Mutations in a minibinder against a bacterial ATPase

The target was a bacterial ATPase, or possibly one domain of it: MSIEYGVTLSAGSDSVVSKQVVIDAPADHVFDVFTRSFDLWWPRKNHIGASERFTAILEPWVGGRWYERGEDGSECDWGRVLAWEPPHRLLLSWQIDGDWRTDPDFVTEVEVRFYSETTHRTRVELEHRLLERYGDKLATMRAAFDSPNGWAGALAAMARLAEEMR

The starting minibinder was: SEEEKRLINRMREELQRLYNDLVLRFLEKRKGGDEGAEDFREFVRRFYRRLSEAMETDDLDELFSALVELEEDFEERLSSQ

A model of the two together, with the target as the first chain:
């Protein structure tokens, strides 16, 4: 416990971004808003493709994609659905590299867990991990994901929609 | 086949578009204090459950049938407002 130099503890904490939000709605409702209403809550400024006008799609099955489709018909893949366990767990790959380009051989993970605190209240925990794979881009990419406009802003938008749709 | 997969994806996107439109209409009704907002919310919830069932199939004929039925229900509901 007292050994901190030369240990991967700081690399471990640097390799993960964790965010959470509490939503006054049941877990099955929150899971459905997160997934089926993905396009409605995904922040419009969080696009990777060339088009500022896009639809965000999350395919609701293991092996499906999550991606953006620009109004010009172009697509930019973000990754794949690795686990689909309604109403409690979603695991996605994030395959956007340190230059903000899709790379099918580059993989980080986004796990979303939906905990029922009561029958009418859900805690959502999002964990973006394996960020050490960014190498020399780790600090920059982690800062983007950790910023108010990163996962925290996205989860806040999702939470607002989920409560509005109660 | 790749052609079949593309058609399935397109149909799923169309179902998502209809659902998104219903959600936005519901939210507008609620913000405006429309007395029918809660009845419309129940319609949106039933539509979503049927859409969720349709999204779970990768059988093209089943998905197409679901799309036609849901499009008809969508238009019928909006015409009766």
């Amino acid at each position: 416990m007292s050994i901190e130099y030369g240990v991967t503890l700081s690399a471990g904490s640097d390799s993960v971004v964790s965010k959470q939000v509490v939503i006054d709605a049941p877990a099955d409702h929150v899971f459905d808003v997160f997934t089926r209403s993905f396009d409605l809550w995904w922040p419009r400024k969080n696009h990777i493709g060339a088009s500022e006008r896009f639809t965000a799609i999350l395919e609701p099955w293991v092996g499906g994609r999550w991606y953006e489709r620009g109004e010009d018909g172009s697509e930019c893949d973000w990754g794949r659905v690795l686990a689909w366990e309604p109403p409690h767990r979603l695991l996605l790959s994030w395959q956007i590299d340190g230059d903000w380009r899709t790379d099918p051989d580059f993989v980080t993970e986004v796990e979303v867990r939906f905990y029922s605190e009561t029958t009418h209240r859900t805690r959502v925990e999002l964990e973006h991990r394996l960020l050490e794979r960014y190498g020399d881009k780790l600090a920059t990419m982690r800062a983007a994901f950790d910023s108010p406009n990163g996962w925290a802003g996205a989860l806040a938008a999702m939470a607002r929609l989920a409560e509005e749709m109660r | 086949s790749e052609e079949e997969k593309r058609l399935i994806n397109r149909m799923r996107e169309e179902l998502q578009r209809l659902y998104n439109d219903l959600v936005l209409r519901f939210l507008e009704k609620r913000k405006g204090g429309d007395e029918g907002a809660e009845d419309f919310r129940e319609f949106v919830r039933r539509f979503y459950r049927r859409l969720s069932e349709a999204m779970e199939t990768d059988d093209l004929d089943e998905l197409f049938s679901a799309l036609v039925e849901l499009e008809e229900d969508f238009e019928e509901r909006l015409s009766s407002q």

All structures and binding outcomes here were computed, with no affinity measurements behind them.

Round 1 made Arg41Asp in the binder's second helix, where the arginine lay against target Arg166 and hydrogen-bonded to its backbone. Predicted binding was greatly reduced, and the starting design remained the running best. The variant could not be placed reliably on the target. Aspartate is short and cannot donate a hydrogen bond, so it probably broke this link.

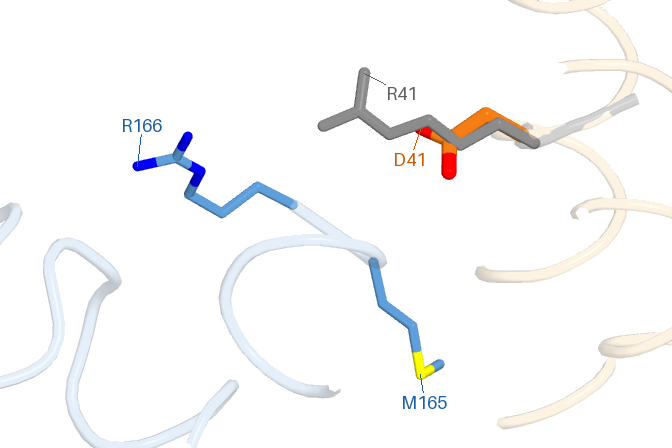
Arg41Asp laid onto the earlier pose near target Met165 and Arg166, with the old side chain gray, the new one orange and target residues blue. In every panel, a dashed line is a polar contact in that particular model; the description keeps to bonds found in a majority of the models.

Round 2 tried Gln16Met in the binder's first helix, replacing a glutamine that hydrogen-bonded to the backbone of target Arg36. Predicted affinity was higher, and this became the running best. Methionine only grazed target Arg36 and Leu58, but binder Asn20 now hydrogen-bonded to the Arg36 backbone and to target Ser37. The benefit may therefore have been indirect, coming from a better-seated neighbour.

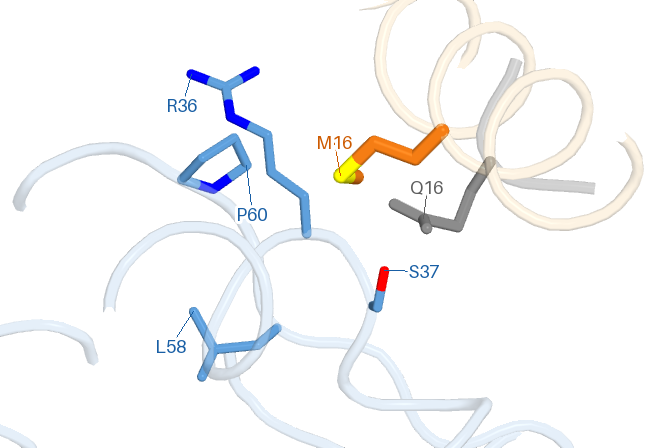
Gln16Met with target Arg36, Ser37, Leu58 and Pro60.

Round 3 combined Val23Leu/Arg41Gln. The valine, in the first helix, rested against target Leu40 and Met165, while the arginine bonded to the backbone of target Arg166. The pair was predicted to bind far worse than the running best. No dependable complex emerged. Leucine may have been too bulky, or glutamine too short, but their effects could not be separated.

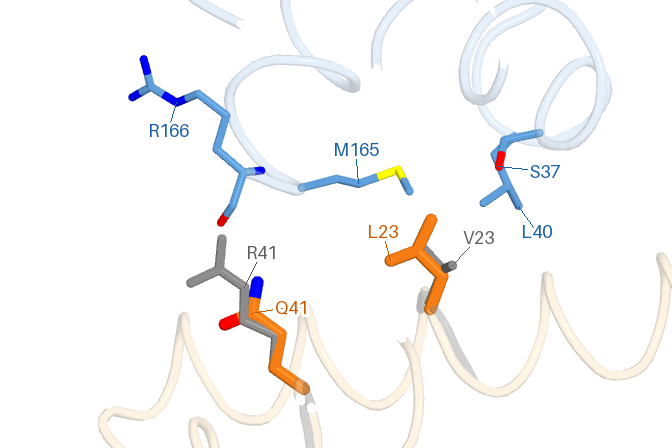
Val23Leu/Arg41Gln laid onto the earlier pose, with target Ser37, Leu40, Met165 and Arg166.

In round 4, Tyr19Arg replaced a first-helix tyrosine in light contact with target Ser37 and Met165. Predicted affinity was much lower. With no trustworthy pose, and only slight contacts beforehand, the size of the loss went unexplained. The ring may have supported the binder's own fold.

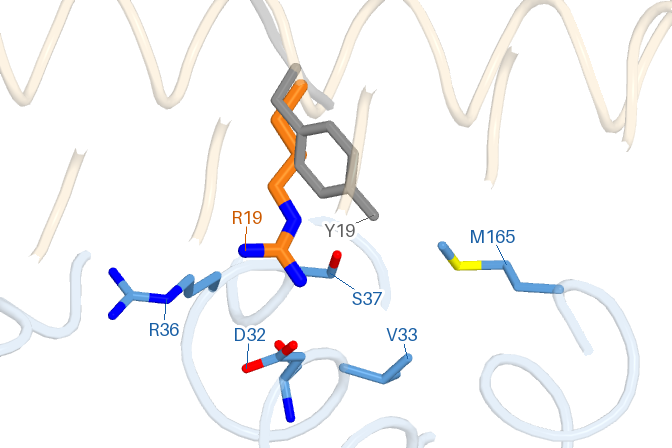
Tyr19Arg with target Asp32, Val33, Arg36, Ser37 and Met165.

Round 5 tested Arg41Lys, again changing the side chain that bonded to the backbone of target Arg166. Predicted binding was reduced. Lysine reached the backbones of target Glu164 and Arg166 and leaned on Met165, and binder Arg45 also gained a bond to Arg166. However, binder Arg30 lost its bond there, and binder Glu13 and Asn20 lost their packing against target Ile57 and Ser37, respectively. Keeping the charge was apparently not enough to keep the fit.

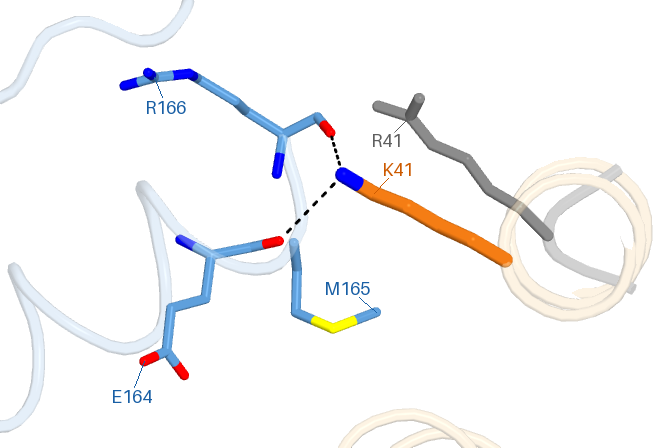
Arg41Lys with target Glu164, Met165 and Arg166.

Round 6 made Asn9Gln, lengthening a first-helix side chain that sat against target Trp61. The variant was predicted to bind worse. Glutamine left the tryptophan and only brushed target Glu59, Arg65 and Tyr67, while binder Asn20 lost its packing against target Ser37. The extra methylene probably carried the amide away from the ring.

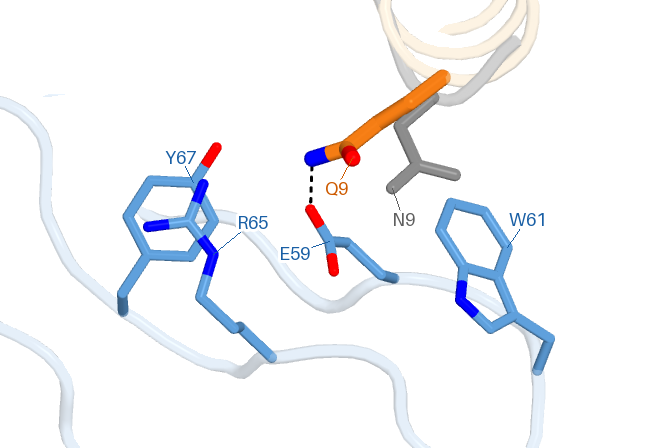
Asn9Gln with target Glu59, Trp61, Arg65 and Tyr67.

Round 7 paired Arg12Gln/Leu27Asn in the first helix. The arginine had lain against target Trp61, and the leucine against target Glu164 and Met165. Predicted binding was sharply reduced, and the binder's placement became uncertain. A small polar residue at position 27 may have uncovered a hydrophobic patch, though the mutation at position 12 could also have contributed.

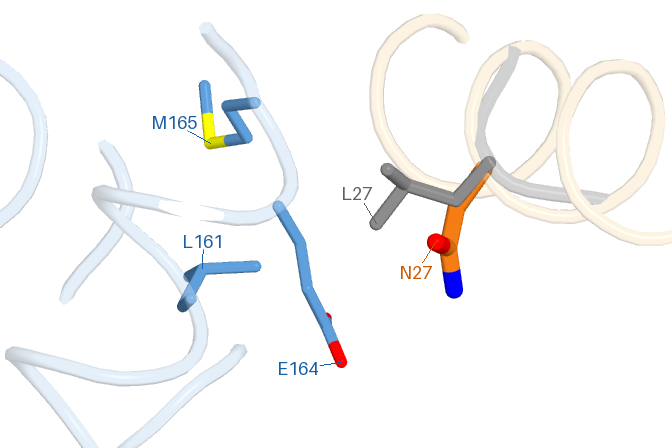
Leu27Asn laid onto the earlier pose, with target Leu161, Glu164 and Met165.

Round 8 introduced Val23Phe, changing the valine nestled against target Leu40 and Met165. Predicted affinity was far lower. There was no reliable structure to inspect, but the likely cause was size: a spot that suited valine may have had no room for an aromatic ring, however hydrophobic.

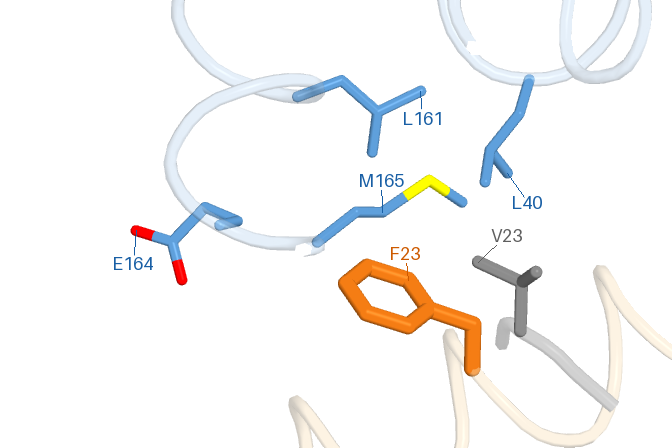
Val23Phe with target Leu40, Leu161, Glu164 and Met165.

Round 9 made Leu24Lys/Arg30Gln, both in the first helix. The leucine touched target Leu40, and the arginine hydrogen-bonded to the backbones of target Glu164 and Arg166. This design was predicted to bind much worse and gave no convincing pose. A charge beside Leu40 and a shorter reach toward the backbone were both plausible causes.

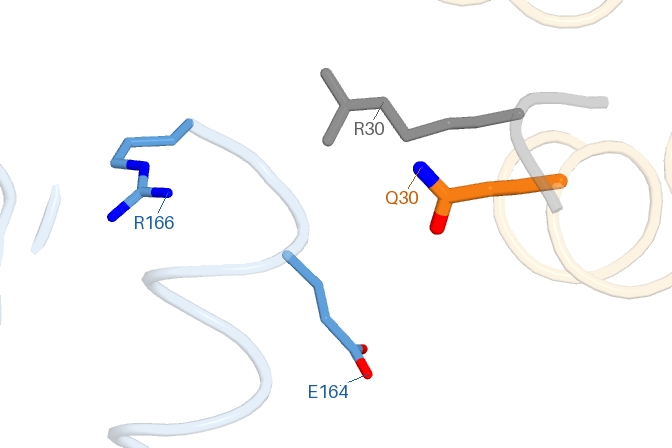
Arg30Gln with target Glu164 and Arg166.

In round 10, Arg12Leu replaced the arginine lying against target Trp61. Predicted affinity was lower. Leucine still met the tryptophan, now joined by binder Met55, but binder Asn20 lost its hydrogen bonds to target Arg36 and Ser37. The added hydrophobic contact seemingly did not make up for that loss.

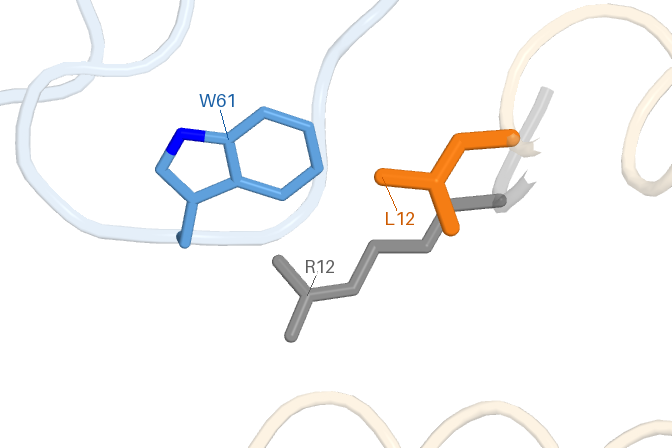
Arg12Leu with target Trp61.

Round 11 combined Glu13Lys/Val23Phe. The first-helix glutamate formed a salt bridge with target Arg69, hydrogen-bonded to Tyr67, touched Ile57 and sat near the like-charged Glu59. The valine contacted target Leu40 and Met165. Predicted binding was greatly reduced, with no credible placement. Val23Phe had done the same alone, so this round said little about the charge reversal.

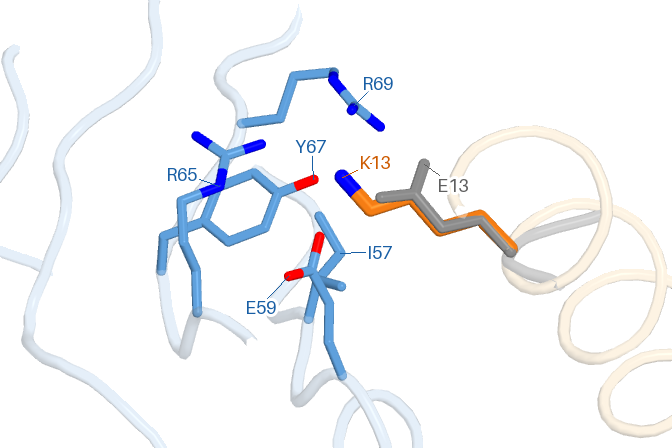
Glu13Lys laid onto the earlier pose, with target Ile57, Glu59, Arg65, Tyr67 and Arg69.

Round 12 tried Phe26Leu/Leu27Asp in the first helix. The phenylalanine skimmed target Met165, and the leucine covered target Glu164 and Met165. The variant was predicted to bind worse, leaving the Gln16Met design as the running best. The binder adopted a different pose, with its Leu26 against target Asp105 and its Asp27 just reaching target Arg133. Repulsion between the aspartate and Glu164 may have disfavoured the original site, though neither mutation was tested alone.

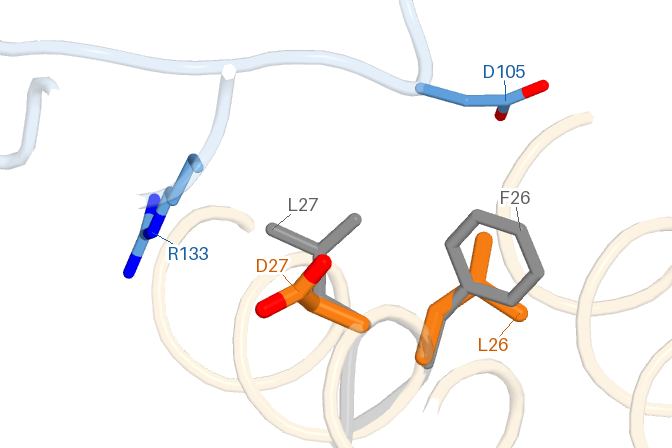
Phe26Leu/Leu27Asp with target Asp105 and Arg133, the old binder laid onto the new pose.

Round 13 made Phe26Trp/Arg30Lys. The phenylalanine had only marginal contact with target Met165, and the arginine bonded to the backbones of target Glu164 and Arg166. Predicted binding was improved, and both mutations joined Gln16Met in the running best. Tryptophan settled against Met165, while lysine kept only the bond to Glu164. Fuller cover of the methionine was a plausible reason, but the gain belonged to the pair.

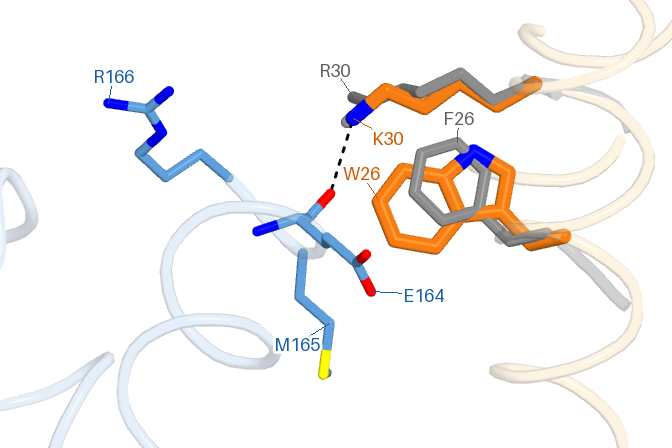
Phe26Trp/Arg30Lys with target Glu164, Met165 and Arg166.

Round 14 applied Tyr19Arg to the new running best, where the tyrosine still lightly touched target Ser37 and Met165. Predicted affinity was much lower, and the mutation was dropped. This time a pose was available: arginine hydrogen-bonded to target Ser37, while binder Asn20 lost its bonds to both Ser37 and the Arg36 backbone. Arginine may have displaced its neighbour from those partners, which could also account for round 4.

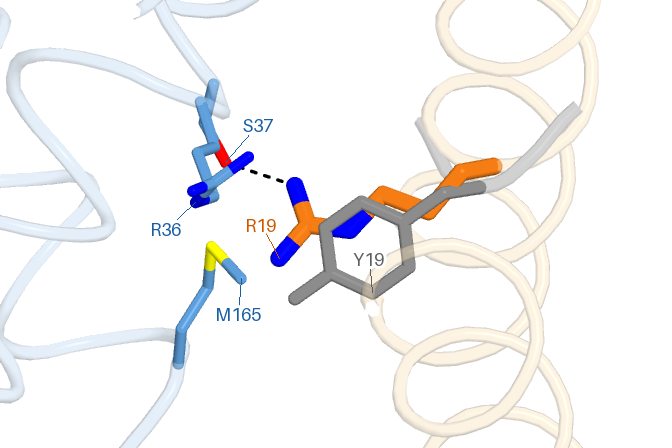
Tyr19Arg with target Arg36, Ser37 and Met165.

Round 15 tested Glu13Leu. The glutamate touched target Ile57, bonded to Tyr67 and paired with Arg69, while lying close to the acidic Glu59. The variant was predicted to bind better and became the running best. Leucine gave up the polar links and lay against target Glu59 and Trp61. Binder Met16 closed onto target Arg36 and Pro60, although binder Leu27 eased off target Met165 and binder Tyr48 off Arg36. Relief of charge repulsion and new hydrophobic packing probably outweighed the lost salt bridge.

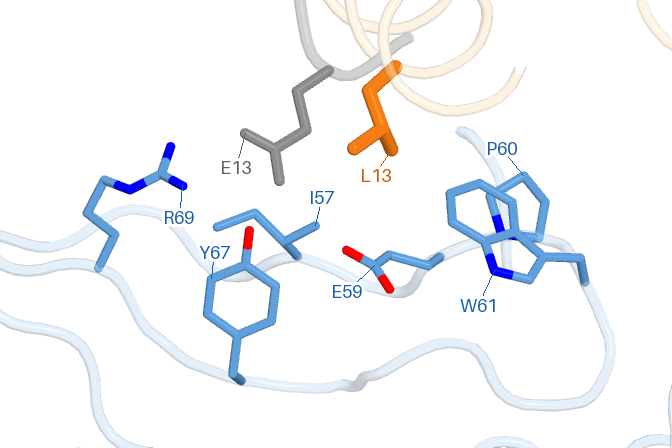
Glu13Leu with target Ile57, Glu59, Pro60, Trp61, Tyr67 and Arg69.

The best design overall carried Glu13Leu/Gln16Met/Phe26Trp/Arg30Lys. Its interface was modelled with confidence, and its predicted affinity was far higher than that of the start. Its sequence was: SEEEKRLINRMRLELMRLYNDLVLRWLEKKKGGDEGAEDFREFVRRFYRRLSEAMETDDLDELFSALVELEEDFEERLSSQ

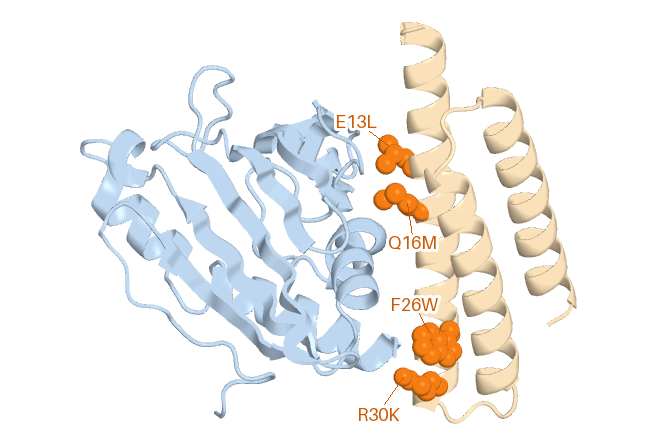
The whole final complex, with the target pale blue, the binder pale orange and the side chains that differ from the start as orange spheres.

The predictions favoured a helix that laid mostly hydrophobic side chains along the target. At one end, binder Asn9 and Leu13 met target Trp61, and binder Met16 met target Arg36 and Pro60. At the other, binder Tyr19, Val23, Leu24, Trp26 and Leu27 covered the patch formed by target Leu40, Glu164 and Met165. Position 23 appeared to need a small hydrophobic residue, whereas position 26 accepted a large aromatic one, at least alongside Lys30.

The favoured polar contacts ran from binder Asn20 to target Ser37 and the Arg36 backbone, and from long basic side chains, binder Lys30 and Arg41, to the backbones of target Glu164 and Arg166. On the second helix, binder Tyr48 and Ser52 bonded to target Asp32 and Arg36, though neither was varied.

The predictions argued against phenylalanine at binder position 23, glutamine at 9, replacing Arg41 even with lysine, and mutations that disturbed the Asn20 bonds, such as arginine at 19 or leucine at 12. Polar or charged residues at 24 and 27 also looked unfavourable, although that evidence came only from paired mutations.